Antibody replacements against a bacterial acetyltransferase

The starting design is an antibody Fv set against [ribosomal protein bS18]-alanine N-acetyltransferase from Pseudomonadota. All structures here are computer models of the two together, and every outcome is a prediction drawn from them rather than a measurement.

Target: MSIEVRSALPGDLAALVAIENAAFSGDKLSERSLRRLSSAETAIVGVAEERGKVLGYALALTRRTSGVARLYSIAVAPEETGKGVAALLLHYVENAACGRGFHTMRLEVRSDNKPAIRLYEKMGYRSFAQYENYYHDGMNALRYQKSLCAR

Starting design: VH: QVQLVQSGAEVKKPGSSVKVSCKASGYTFTNYYISWVRQAPGQGLEYLGIIYPKTGKTNYNEKFKGRVTITADKSTSTAYMELSSLRSEDTAVYYCARAYVPDGLRSYSLHVWGQGTMVTVSS VL: DVVMTQSPLSLPVTLGQPASISCRSSQSVDLFDLNTSLYWFQQRPGQSPRRLIYKIFFQASGVPDRFSGSGSGTDFTLKISRVEAEDVGVYYCMQSSPRTYTFGQGTKLEIK

Here is the predicted structure of the unmutated complex.
Amino acid sequence: MSIEVRSALPGDLAALVAIENAAFSGDKLSERSLRRLSSAETAIVGVAEERGKVLGYALALTRRTSGVARLYSIAVAPEETGKGVAALLLHYVENAACGRGFHTMRLEVRSDNKPAIRLYEKMGYRSFAQYENYYHDGMNALRYQKSLCAR
Amino acid sequence: QVQLVQSGAEVKKPGSSVKVSCKASGYTFTNYYISWVRQAPGQGLEYLGIIYPKTGKTNYNEKFKGRVTITADKSTSTAYMELSSLRSEDTAVYYCARAYVPDGLRSYSLHVWGQGTMVTVSS
Amino acid sequence: DVVMTQSPLSLPVTLGQPASISCRSSQSVDLFDLNTSLYWFQQRPGQSPRRLIYKIFFQASGVPDRFSGSGSGTDFTLKISRVEAEDVGVYYCMQSSPRTYTFGQGTKLEIK
């Protein structure tokens, strides 16, 4: 496997927009938003590539007043799914968050999102809480976290 | 070509009910919320309620205290809003709007709107 | 109950000049909260509302770059860097909170 994961670069922008458009039916980050986030101190944007082709990206959000980073999204080009790209991207943003001094990566996930739950548990995330009837449709939110920088 | 097309204008008498339809096309109907919002003449927007067509689960603005019923028909990709015990202050344009189903920090919002349905309540 | 207060309610603006609309929420909005977020909508005369901004400052797809959102806590702002004739209409902020949406009263933008 020759997939490399790195920080996003200005040259990636068109590929990130294409992946965002193909991967999500929800609110899509605009080109302007992706450009801003790629250079923001409050964001970590990792890119997976193979032979110059961008396969996916991950975005985590941070703020100075917290030691907790928050996973915003992982997106993989539809034709590149099943290659372990999401796991590589998640590992990248975890390491980058650790390097910036964040000790915890945290996320919430709908209890009916089984594929995402499987990925997070496989990657060492543990459920620590649940909000009942958290979403407008009454679905529960599972709360997951992982300690970063564990030796 | 995501679209929400609503039923036509209605004139109703006080005390009756109205049922407005919202037909969805261009996407997988069961993967998104449908919300209902109204706007009285010369006034702002007011939320009525929401449905998740996949499960049929609903949530209503408590202001409407059981006068509003929202349903969805998956086979026709159509949502309905029924408002009962109509009063003159229910005269408004009624909109349906699609919202993403949120997961994690990715947000949801009313990003696609129907054209609106004028409901006039008069004696 | 969340209360959203906009100011001004009427905003006459010279074509080509900037415009700024304020929105104050009775409850704080946290970017990291799953169900608490802030949006801006535009309603042109005779049309359905159109989303401009979500999650305080993320621009919706297809929205001109002259629209931007900012703010934190309870205070939020929509800015139009250079007003164009097509920007005439009413602007609403909205807070998504657990189990409801709450709109501000609207700000009517007019070219003077």

Numbering runs sequentially along each chain. Heavy-chain CDR-H3 reaches target E20, D27, Y72 and R110, while heavy-chain tyrosines meet target H136 and D137. The light chain lies along target L29, R63, R70 and Y134. Each mutant is compared with the template, the best design so far.

1. Problem: What follows from heavy-chain P102->A with light-chain D30->Q? Solution: Predicted affinity hardly moves, and the template stays. Alanine keeps proline's contact with target Y135. Glutamine gives up a salt bridge to target R63, suggesting that this pairing is dispensable.

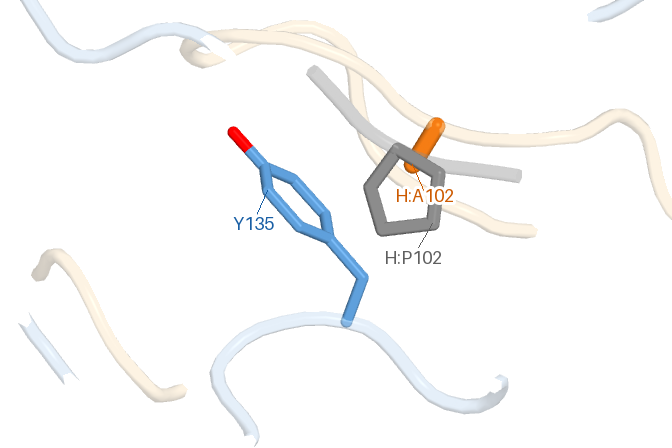
Heavy-chain P102->A beside target Y135, with the old side chain gray, the new one orange and the target blue. The close-ups each come from a single predicted structure, whose polar contacts are dashed; the discussion ignores those that don't recur across predictions.

2. Problem: How does heavy-chain D103->P fare with light-chain N35->D? Solution: The mutant ranks far worse. The original aspartate hydrogen-bonds to target N113 and the R110 backbone, and the asparagine rests on target Y134. Proline cannot supply those bonds, a plausible cost, but the mutant has no reliable modeled placement.

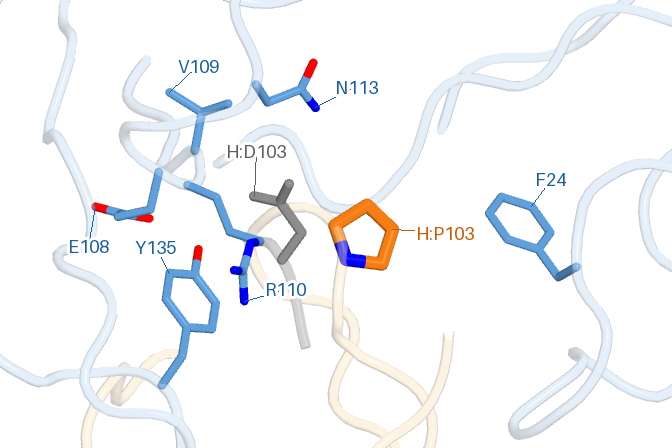
Heavy-chain D103->P near target V109, R110 and N113.

3. Problem: What does heavy-chain R106->I/S109->R do? Solution: Predicted affinity decreases sharply. Heavy-chain R106 forms a salt bridge with target E20, lies against F24 and Y72, and hydrogen-bonds to S73 and the D27 backbone. Isoleucine lacks the necessary reach and charge. That probably matters, although two replacements and an uncertain complex leave the cause open.

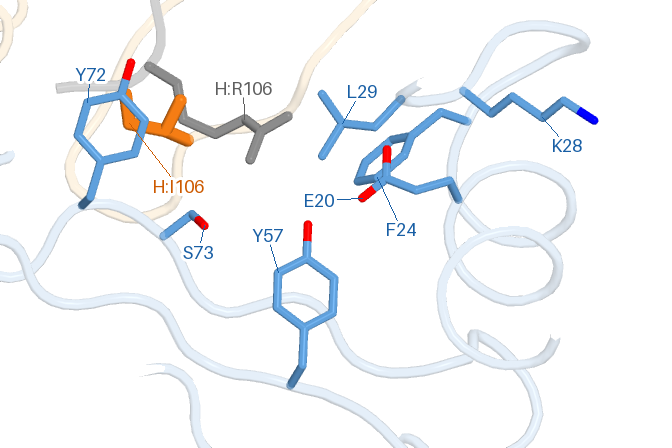
Heavy-chain R106->I among target E20, F24, Y72 and S73.

4. Problem: What about heavy-chain Y108->N with light-chain F57->L? Solution: This mutant is predicted to bind better and becomes the template. Asparagine only grazes target H136, where tyrosine packed and hydrogen-bonded. Leucine brushes target R36, whereas phenylalanine had no lasting contact. The benefit may be indirect, since light-chain Q59 gains a hydrogen bond and packing with target R32.

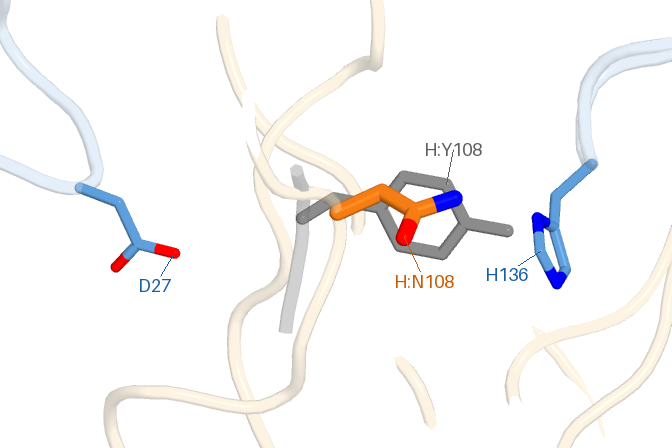
Heavy-chain Y108->N with target D27 and H136.

5. Problem: Where does heavy-chain Y33->Q with light-chain Y54->F lead? Solution: It is expected to be a weaker binder. Glutamine loses the tyrosine's packing on target H136 and D137 and its hydrogen bonds to D137. Phenylalanine stays against target D27 but has no hydroxyl for the K28 backbone. The broader heavy-chain loss seems the likelier cause, though it is not isolated.

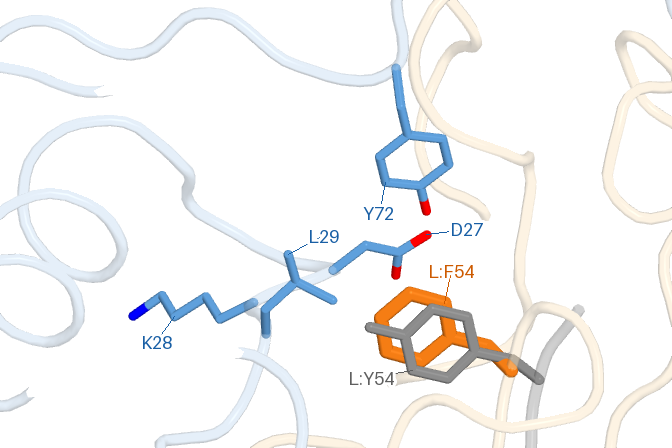
Light-chain Y54->F beside target D27, K28 and L29.

6. Problem: How does light-chain T36->N/Y101->W compare? Solution: It ranks about the same, so the template stands. Neither residue at light-chain position 36 holds a target contact, and tryptophan rests on target H136 as tyrosine does. Either aromatic ring appears adequate.

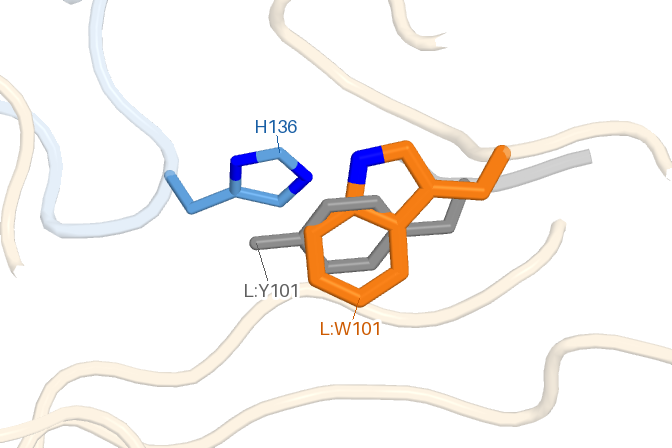
Light-chain Y101->W next to target H136.

7. Problem: What comes of heavy-chain I50->P with light-chain F58->Y? Solution: Predicted binding is essentially unchanged, and neither replacement is kept. Proline preserves the packing on target H136. The more polar tyrosine trades hydrophobic target L29 and L37 for S33. New contacts elsewhere, including a hydrogen bond from heavy-chain Y33 to target R110, may offset any cost.

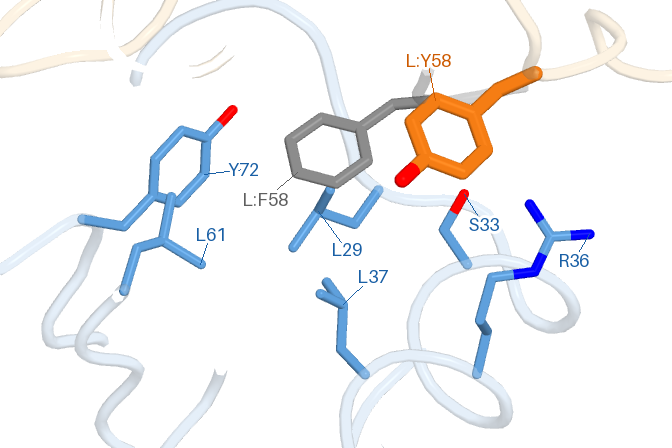
Light-chain F58->Y among target L29, S33 and L37.

8. Problem: What happens with heavy-chain G104->P and light-chain F32->N? Solution: The mutant is predicted to bind far worse, and its position on the target is unresolved. In the template, the phenylalanine lies against target L61, T62, R63 and R70, while the glycine skims E108 and Y135. Small, polar asparagine may sacrifice that packing, proline may distort CDR-H3, or both.

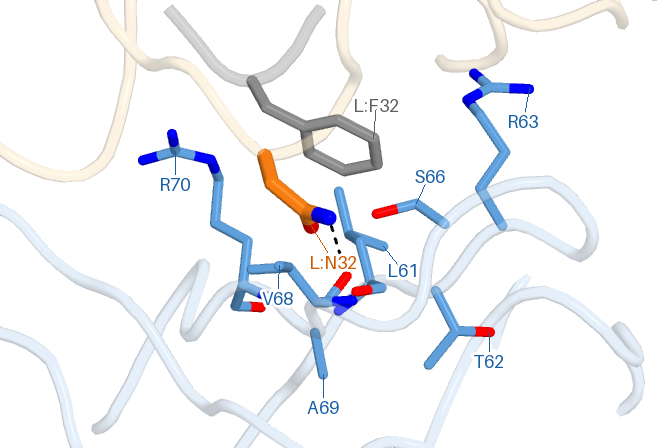
Light-chain F32->N near target L61, T62, R63 and R70.

9. Problem: How does heavy-chain S107->R do alongside light-chain L34->R? Solution: Predicted affinity decreases. The heavy-chain arginine loses serine's hydrogen bond to target D27 and forms no salt bridge in return. The light-chain arginine meets target Y131, abandoning leucine's contacts with E108 and Y134. A nearby acid apparently does not guarantee a partner for so long a side chain.

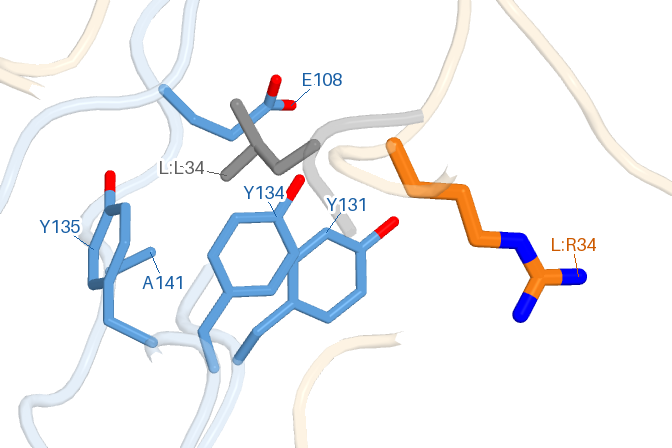
Light-chain L34->R with target E108, Y131 and Y134.

10. Problem: What is the effect of heavy-chain S109->G with light-chain F32->L? Solution: The mutant ranks level with the template, which is retained. Glycine drops a hydrogen bond to target D27. Leucine reproduces phenylalanine's contacts with target L61, T62, R63 and R70, suggesting that hydrophobic bulk serves here without a ring.

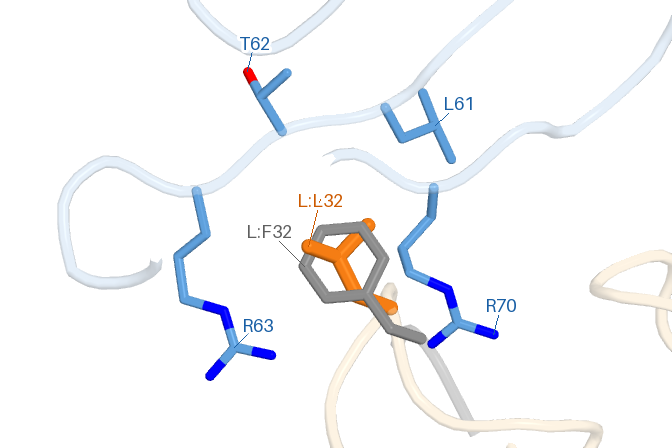
Light-chain F32->L beside target L61, T62, R63 and R70.

11. Problem: What does light-chain Y54->I/S97->T bring? Solution: Predicted affinity increases, and both replacements enter the template. Isoleucine stays against target D27 without tyrosine's hydrogen bond to the K28 backbone. Threonine, like serine, bonds to target H136 through its backbone. Several light-chain contacts with target R32 disappear, so the contacts do not explain the gain.

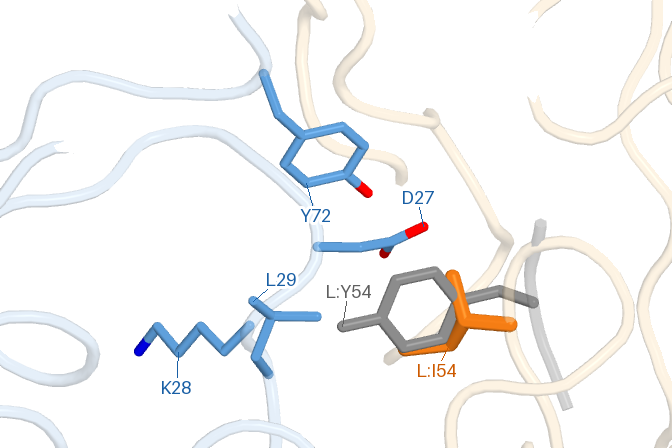
Light-chain Y54->I near target D27, K28 and L29.

12. Problem: How does heavy-chain V101->L/P102->I turn out? Solution: It is predicted to bind much more weakly. Leucine settles against target R110, which valine only grazed, but heavy-chain D103 loses its packing and hydrogen bond there. Isoleucine also forfeits proline's contact with target Y135. The added bulk may push the loop out of place.

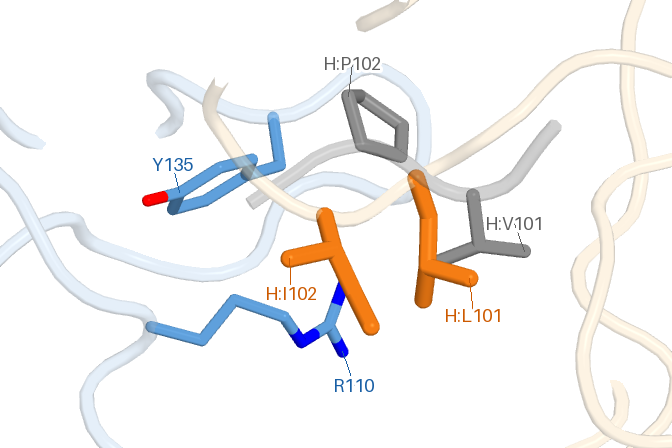
Heavy-chain V101->L/P102->I with target R110 and Y135.

13. Problem: What follows from heavy-chain L105->P with light-chain L34->G? Solution: The mutant is expected to be a stronger binder and takes over as the template. Proline keeps leucine's contact with target Y72 but leaves R70. Glycine exchanges a faint touch on target Y134 for one on R63. Nearby, light-chain L31 and F32 gain packing on target Y134 and E108, respectively, and the heavy-chain P102 backbone bonds to target R110. Proline may steady one loop while glycine lets the other resettle, but their contributions cannot be separated.

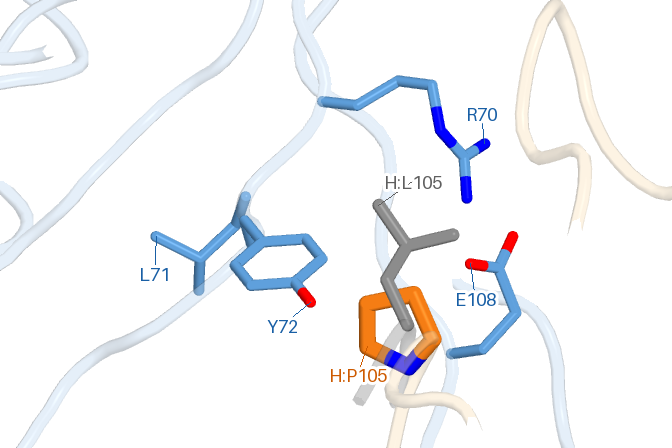
Heavy-chain L105->P beside target R70 and Y72.

14. Problem: What about heavy-chain G104->P/R106->H? Solution: This mutant ranks far worse. Proline contacts target E108 but loses glycine's backbone hydrogen bond to Y135. Of arginine's partners, histidine retains only target F24, surrendering the E20 salt bridge and the hydrogen bonds. It is probably too short and too weakly charged, though proline may share the blame.

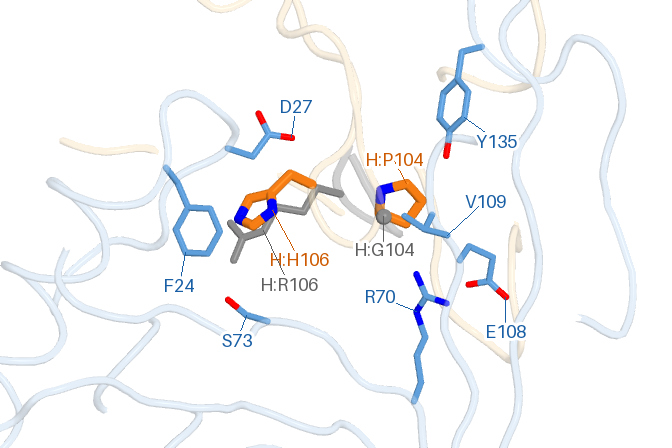
Heavy-chain G104->P/R106->H among target F24, D27, S73, E108 and Y135.

15. Problem: Where does heavy-chain Y100->W with light-chain Y39->R land? Solution: Predicted affinity decreases steeply. Tryptophan keeps target G26 and D27 and swaps K28 for F24. Arginine turns a glancing contact with target D27 into a salt bridge, yet heavy-chain S107 loses its hydrogen bonds to that residue. Either larger side chain may disturb an already crowded site.

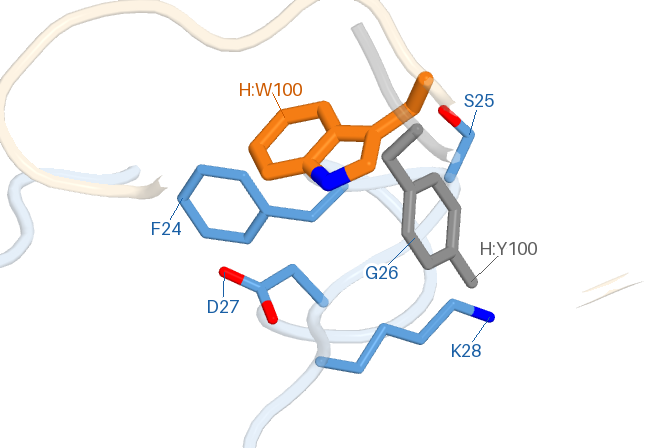
Heavy-chain Y100->W near target F24, G26, D27 and K28.

The best design is mutant 13, which carries heavy-chain L105->P/Y108->N and light-chain L34->G/Y54->I/F57->L/S97->T. It is predicted to bind far more tightly than the starting design.

Final design: VH: QVQLVQSGAEVKKPGSSVKVSCKASGYTFTNYYISWVRQAPGQGLEYLGIIYPKTGKTNYNEKFKGRVTITADKSTSTAYMELSSLRSEDTAVYYCARAYVPDGPRSNSLHVWGQGTMVTVSS VL: DVVMTQSPLSLPVTLGQPASISCRSSQSVDLFDGNTSLYWFQQRPGQSPRRLIIKILFQASGVPDRFSGSGSGTDFTLKISRVEAEDVGVYYCMQSTPRTYTFGQGTKLEIK

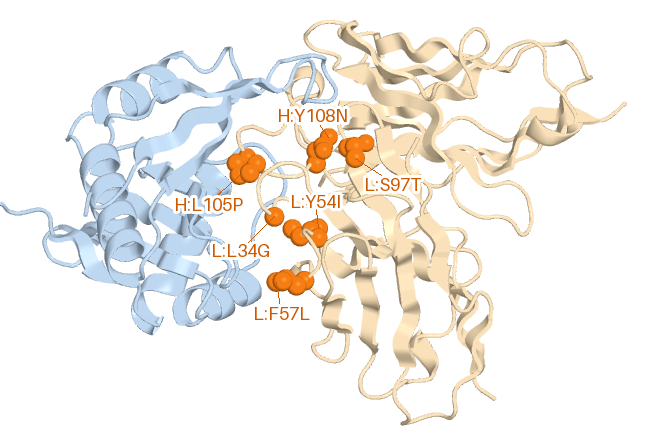
The final complex, with the target pale blue, the binder pale orange and side chains that differ from the start as orange spheres.

What does this target want? The predictions favor an interface centered on heavy-chain CDR-H3: arginine at 106 for target E20 and its aromatic neighbors, aspartate at 103 for target R110 and N113, and small polar residues at 107 to 109 around target D27. Compact residues suit heavy-chain 101, 102 and 104, and proline fits at 105. Heavy-chain Y33 offers a ring and a hydroxyl to the target H136 and D137 loop.

On the light chain, the predictions favor a hydrophobic residue at 32, with glycine at 34 and aliphatic residues at 54 and 57 in the best combination. In the final model, light-chain D33 pairs with target R70, R106 and R143, light-chain R51 with target D27, and light-chain D65 with target R32. Because replacements come in pairs, each single-position preference remains an inference. The predictions discourage proline at heavy-chain 103 or 104, the loss of heavy-chain R106, and extra arginines crowded around target D27.